The target is a nitroreductase domain-containing protein from a Nitrososphaerota archaeon.

Target sequence: MELFEALRKRRAVRDFTEQAIPDDILMKLAYAARRAPTGGNTPYRRILVVNDRKRIRLIKQVSPGILGQPTALIVIFTDLEVTRELGKLGNVCATIDAGAAAENVALAATDLHLGACFTKSYSETGVKEILNIPDGYRTEVMLQLGYPRKDQPRSMRPREGADATYHNRFSRS

Starting nanobody, numbered sequentially: QVQLQESGGGLVQAGGSLRLSCAASGNTSGINVMGWYRQAPGKEREFVAAILRKGITIYADSVKGRFTISRDNAKNTVYLQMNSLKPEDTAVYYCASLLEDYWGQGTQVTVSS

Computed backbone of the complex, before any changes:
């Protein structure tokens, strides 16, 4: 799929079939996340792929942001020992970089005919305990993944001006 | 290996209370999610409640507000306080480590009308 076609087609998908995502496809999504930048090429980003049904079911129980039945999750999290050594800017960069990694996954999923949805509404403590992630790490975002149950055209668009673009300076016109 | 031993089942009248206990022994260091399932005669086993090591709780809708799950990490023991019991709560209650599939032997709970 061409890049701008993927940008146009990418949307939040929360309604999935029961079809499992093959492991090789999940690893392509993990690769897409790894290709996102890091501040100063610093190794603070961690990526955890979850396709175990018991863990997904338990994670859903502590995650108000999961309304459907995803067949896989990708959790992007940050090694806080590494970011502490970089100071405040390193900590902010880690969160921004996690968003870039998550968007790479969403675009790659779109190309692979998968649905993806960013999820921040979850118990961090609950997710970390279910996935055995230690206290020295911060979860940044979780992606719900699966094959879309049905590909329907969106019936509504954001109103004009919601994401206004300015040139050279801010203006209110 | 991990062994789970349940106790506290019995016969109780509707509206009454029981407290189940589940003692875990063996190598419990990797067990983060403990809980209870129940199986009534002729029905499939159903989820009741779970508790994470740091105290986050999960309940089935049918027991929410009546049952309270808790744990004592120092004793490796999980408790299920069952209040306002109904005849529909009659079942064999099983303690489990949900992610590792360790199971107790089950304890009978019978609620008479």

All structures are computed rather than measured, and each effect comes from comparing predicted interfaces.

Round 1 tries L52N/R53M/I58W, and computed binding drops sharply. In the starting design, which remains the baseline, L52 rests against target G126, E129 and I130, R53 makes a backbone hydrogen bond to target E129, and I58 meets target Q61 and V62. The variant cannot be placed reliably. Added polarity at 52 or bulk at 58 may be responsible, but the substitutions are not separated.

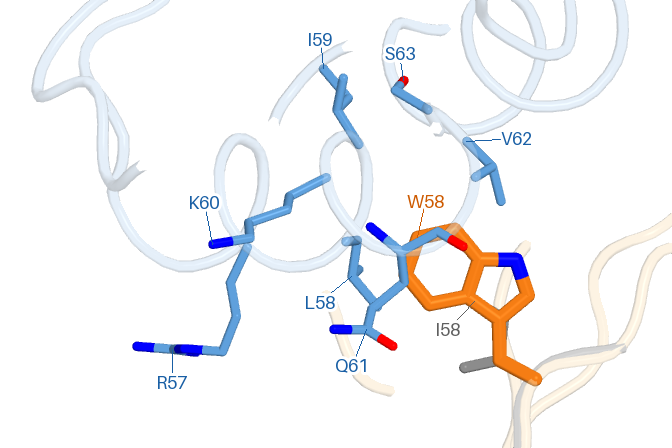
I58W overlaid on the baseline pose near target Q61 and V62, with the old side chain gray, the new one orange and target residues blue. Dashes in these pictures mark polar contacts in a single prediction; a bond that most other predictions lack is treated as absent in the text.

Round 2 brings L52F/I56V/I58P, which is expected to be a stronger binder and becomes the baseline. In CDR2, F52 keeps the leucine's contacts and also reaches target L58 and V62, while V56 and P58 retain their predecessors' partners. Framework F47 now touches target Q61, though binder N32 loses a hydrogen bond. The ring's wider hydrophobic coverage plausibly helps, but the gain belongs to the trio.

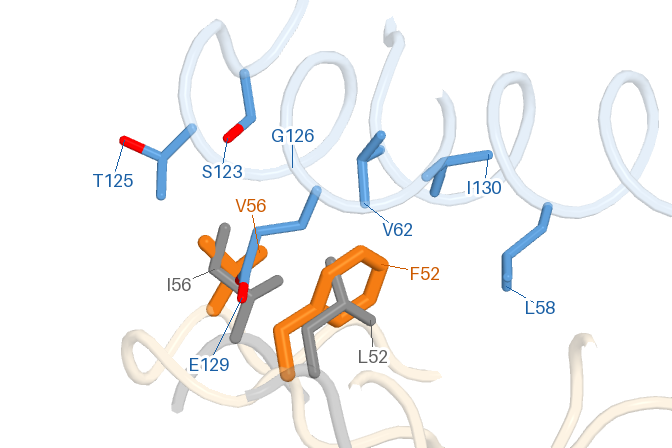
L52F and I56V among target L58, V62, T125, G126, E129 and I130.

In round 3, L98D sends computed binding far down. The CDR3 leucine lies against target L58, whereas the aspartate variant has no dependable pose. A carboxylate is probably too costly to strip of water beside this nonpolar side chain.

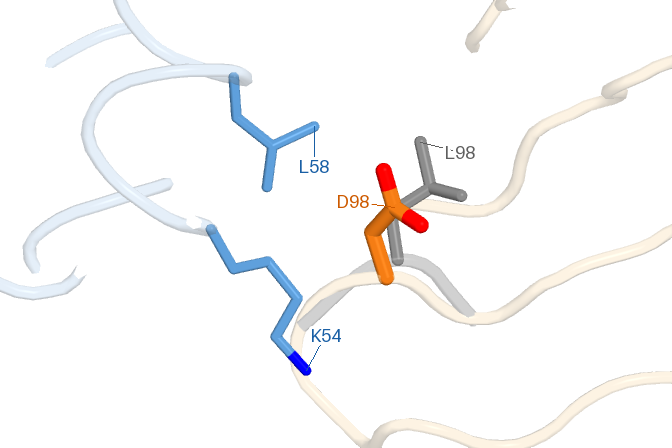
L98D beside target K54 and L58.

V33M, in round 4, leaves computed binding essentially unchanged. This CDR1 position trades contact with target L58 for contact with target I130. One hydrophobic partner seems to be worth about as much as the other, and the baseline keeps valine.

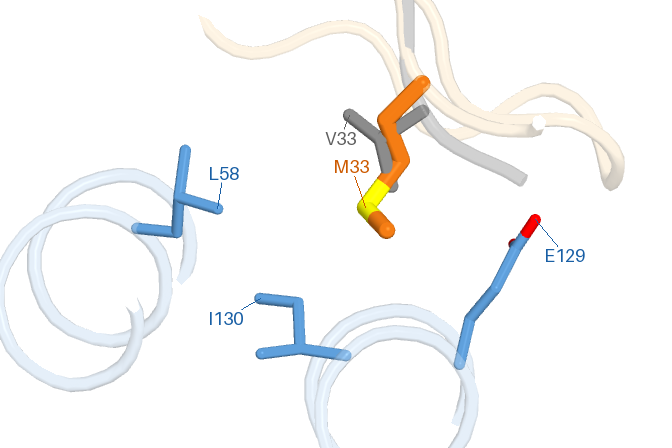
V33M near target L58, E129 and I130.

With F52H in round 5, the nanobody is expected to be a much weaker binder. Histidine hydrogen-bonds to target E129 and still touches G126 and I130, but gives up L58 and V62. Binder N32 also regains its hydrogen bond. These polar gains apparently cannot replace the phenyl ring's hydrophobic packing.

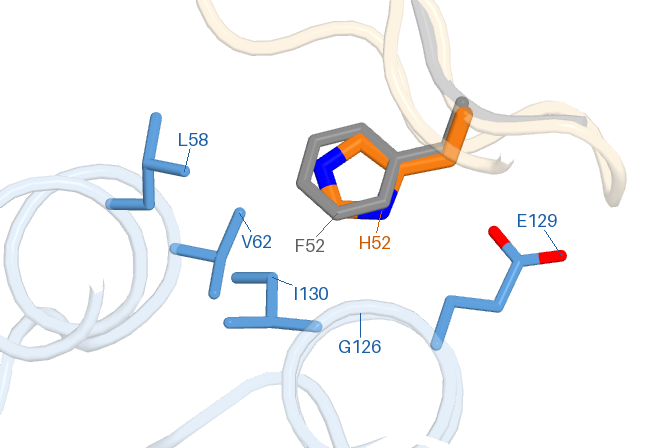
F52H among target L58, V62, G126, E129 and I130.

Round 6 tests V33I, and computed binding goes up. Isoleucine holds the valine's contact with target L58 and adds target I130. One extra carbon on the same beta-branched shape seems to let it span both, and I33 joins the baseline.

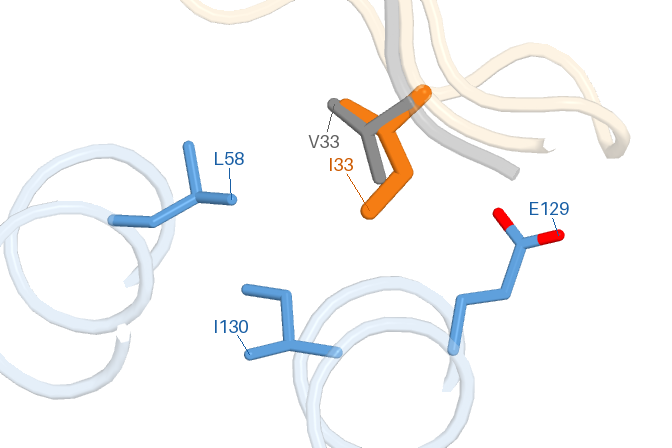
V33I with target L58, E129 and I130.

D101Y follows in round 7 and lowers computed binding. The CDR3 aspartate forms a salt bridge with target K54. Tyrosine still lies against that lysine but has no charge to pair with it, which likely explains why the variant falls short of the baseline.

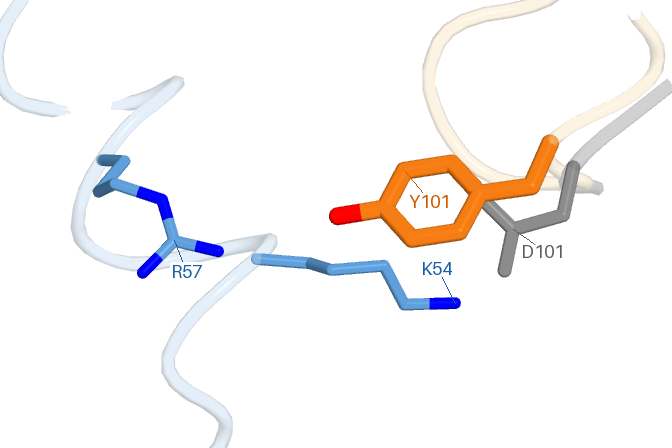
D101Y near target K54 and R57.

Round 8 makes I33L, which is expected to be a weaker binder. Leucine keeps target I130 but loses target L58. The two side chains are isomers, so branching probably matters more than size here. Methionine also reached only I130 and merely matched valine. Isoleucine stays.

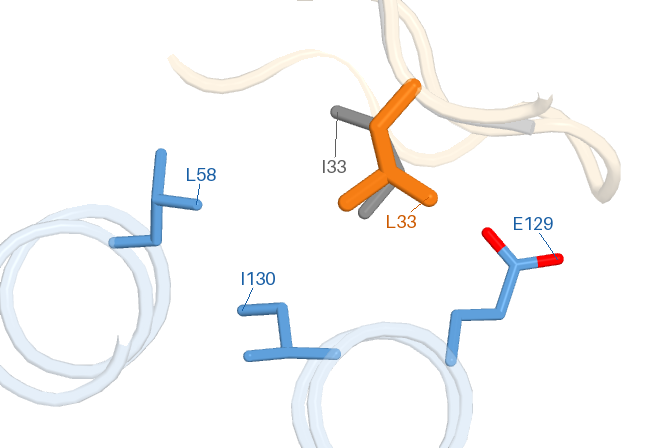
I33L beside target L58, E129 and I130.

Computed binding goes down with K54E in round 9. The binder's CDR2 lysine lies along target T125 and E129 and forms a salt bridge with target D135. Glutamate preserves the T125 contact and the backbone hydrogen bond to E129, but loses the bridge and the packing against E129. This acidic edge of the site appears to prefer a positive charge, so K54 remains.

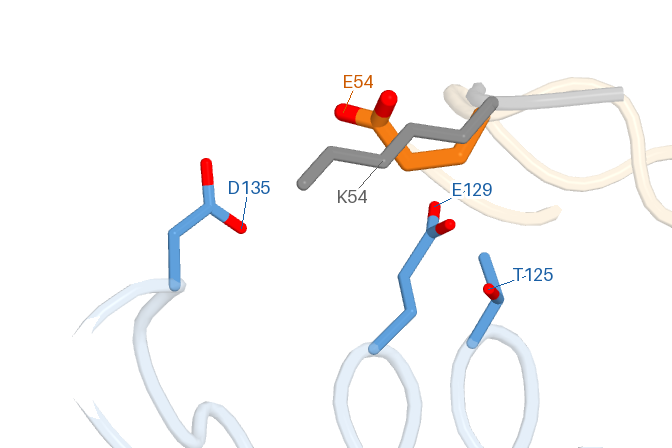
Binder K54E with target T125, E129 and D135.

Round 10 introduces I33E, and computed binding falls steeply. Glutamate abandons target L58 and I130 and settles close to target E129. Lost hydrophobic contact and repulsion between like charges probably compound each other.

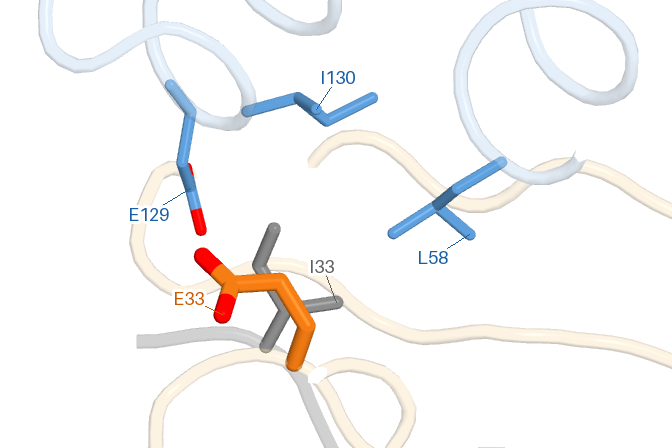
I33E near target L58, E129 and I130.

L98V, in round 11, is expected to be a stronger binder and is carried forward. The smaller side chain shifts from target L58 to target K54, whose long aliphatic stem can accommodate a nonpolar neighbor. Binder D101 loses its salt bridge to that lysine, however, so the contacts do not readily explain the gain.

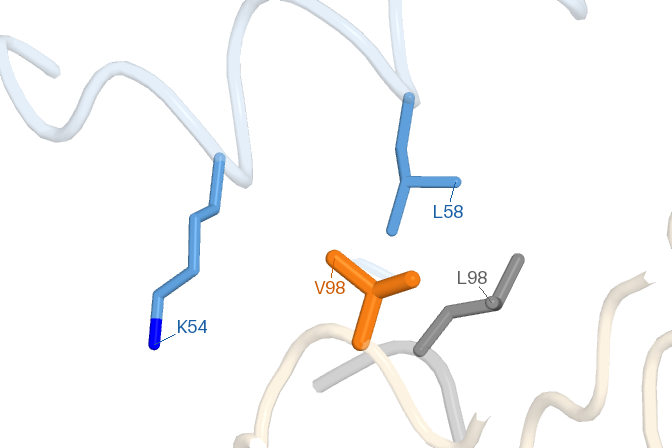
L98V beside target K54 and L58.

Round 12 restores three starting residues with V56I/P58I/V98L, and computed binding declines. I56 still meets target T125, and L98 returns to target L58. I58 touches target Q61 but misses V62, while binder F47 loses Q61. Regaining the binder's N32 hydrogen bond does not make up the difference. Undoing the helpful L98V may suffice to explain this, so the separate value of V56 and P58 is uncertain. The baseline holds.

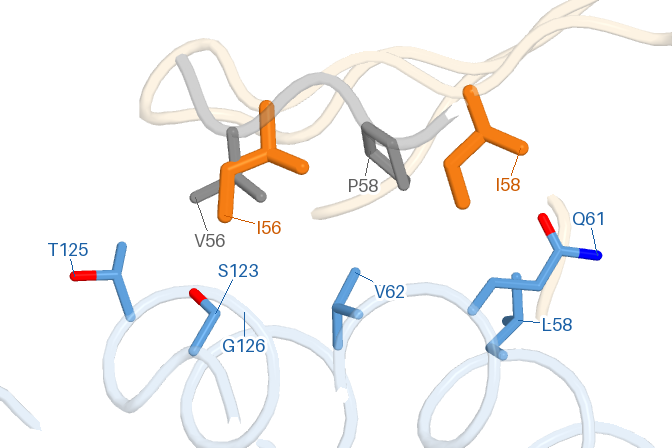
V56I and P58I near target Q61, V62 and T125.

The round 13 variant, I33H/P58Y/L99I, is expected to be a far weaker binder. In the baseline, I33 now touches only target I130, and P58 meets target Q61 and V62. In CDR3, L99 nestles against target K54, R55 and L58, with a backbone hydrogen bond to K54. The variant yields no trustworthy complex, perhaps because three fitted shapes change at once.

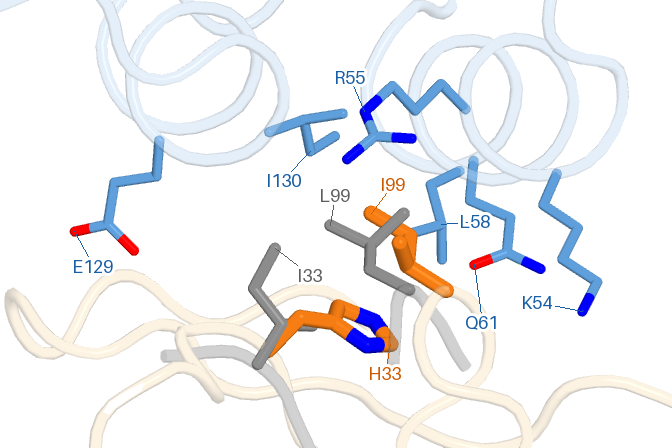
L99I and I33H with target K54, R55, L58, E129 and I130.

In round 14, F52A/V98E/L99N greatly reduces computed binding, and its placement on the target is again uncertain. Alanine removes the ring that covers target V62, G126, E129 and I130, while two polar side chains replace the nonpolar pair at target K54. The combined loss of hydrophobic surface is a likely cause.

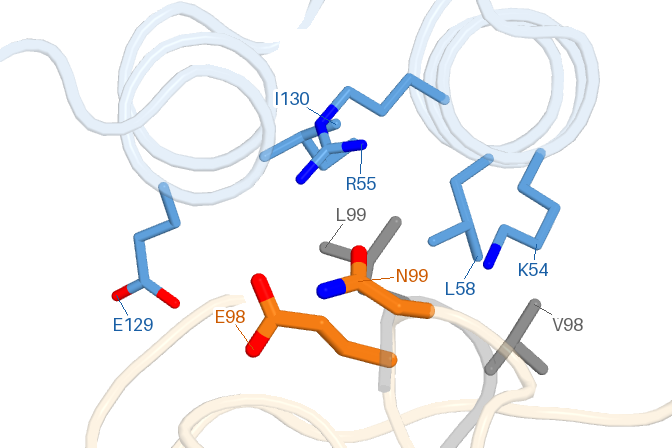
L99N and V98E overlaid on the baseline pose near target K54, R55 and L58.

Round 15 tries V56L, and computed binding holds about level. Leucine touches target V62 in place of T125, apparently an even exchange. The position seems to tolerate either aliphatic side chain, and valine is retained.

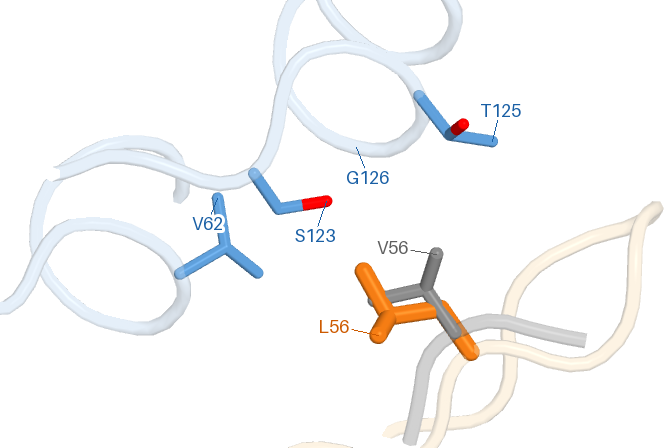
V56L near target V62, T125 and G126.

L99D in round 16 takes computed binding down a long way. Aspartate only grazes target K54, losing the leucine's backbone hydrogen bond and its contacts with target R55 and L58. Binder D101 recovers its salt bridge, to little avail. Although two basic target residues are nearby, this spot seems to call for packing against their carbon stems and L58.

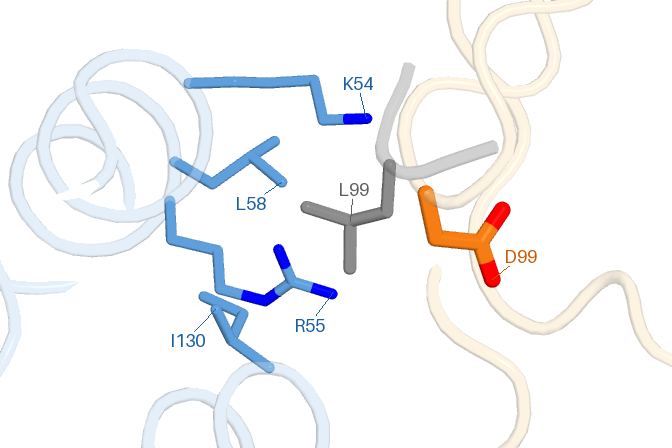
L99D with target K54, R55, L58 and I130.

Round 17 revisits F52H on the current baseline, and it is expected to be a weaker binder, though by less than in round 5. Histidine again hydrogen-bonds to target E129 and loses target V62, and the binder's D101 salt bridge returns. A preference for phenylalanine in both backgrounds suggests that nonpolar coverage is what counts here.

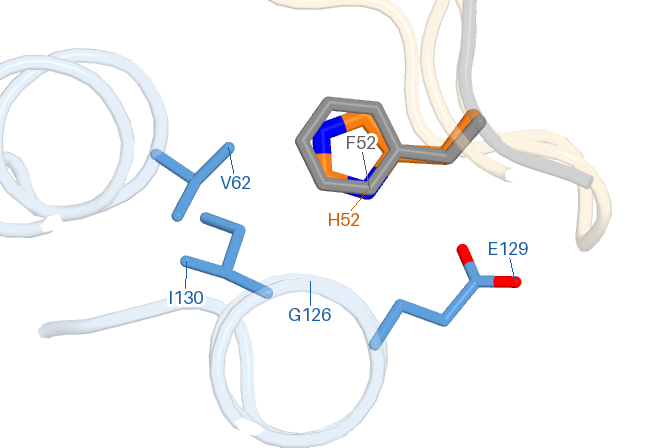
F52H among target V62, G126, E129 and I130.

With F52W/R53L/L99F in round 18, computed binding plunges and no reliable pose emerges. Larger rings replace F52, by target V62 and I130, and L99, by target K54, R55 and L58. Crowding is plausible, but the loss of binder R53, whose backbone bonds to target E129, could also contribute.

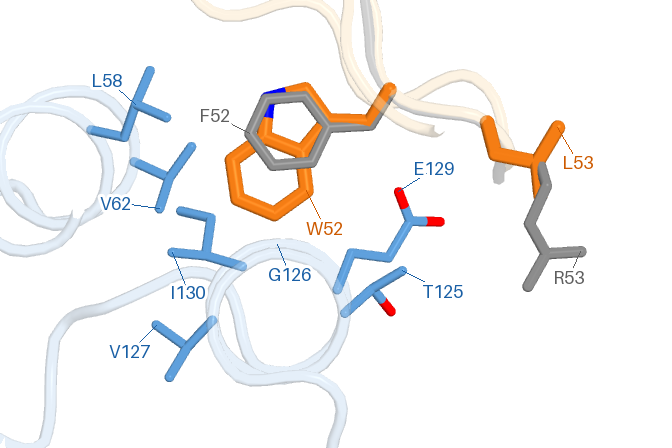
F52W and R53L overlaid on the baseline pose near target V62, G126, E129 and I130.

The best design is the round 11 baseline, V33I/L52F/I56V/I58P/L98V. It has a confidently predicted interface and is expected to be a much stronger binder than the starting nanobody.

Final sequence: QVQLQESGGGLVQAGGSLRLSCAASGNTSGINIMGWYRQAPGKEREFVAAIFRKGVTPYADSVKGRFTISRDNAKNTVYLQMNSLKPEDTAVYYCASVLEDYWGQGTQVTVSS

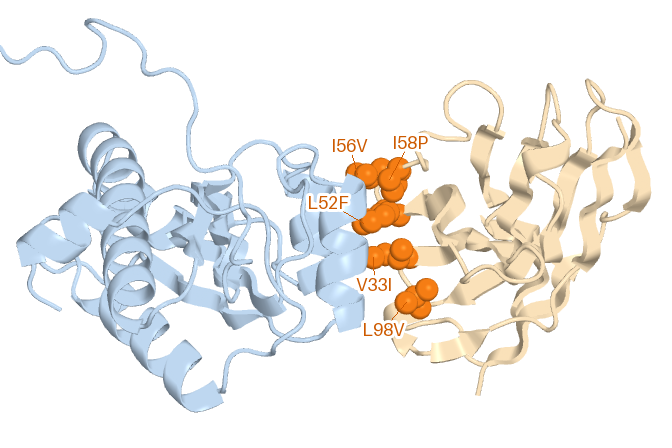
The final complex, with the target pale blue, the binder pale orange and side chains that differ from the start as orange spheres.

The predictions favor well-fitted nonpolar side chains against this target's mostly helical site. On the binder, that means phenylalanine at 52 over target V62, G126, E129 and I130, isoleucine at 33 beside target I130, and leucine at 99 against target K54, R55 and L58. Valine is preferred at 98. Position 56 accepts valine or leucine, while P58 and F47 cover the area around target Q61, although neither is tested alone.

Polar contacts complete the modelled interface. Binder R53 and K54 make backbone hydrogen bonds to target E129, and a positive charge at binder 54 pairs with target D135. Aspartate is favored over tyrosine at 101, though its salt bridge is absent from the final model. The predictions argue against acidic residues at binder 33, 54, 98 and 99, and against trading hydrophobic contact at 52 for a hydrogen bond. Bulkier aromatics at 52, 58 and 99 also fare poorly, but are tested only alongside other substitutions.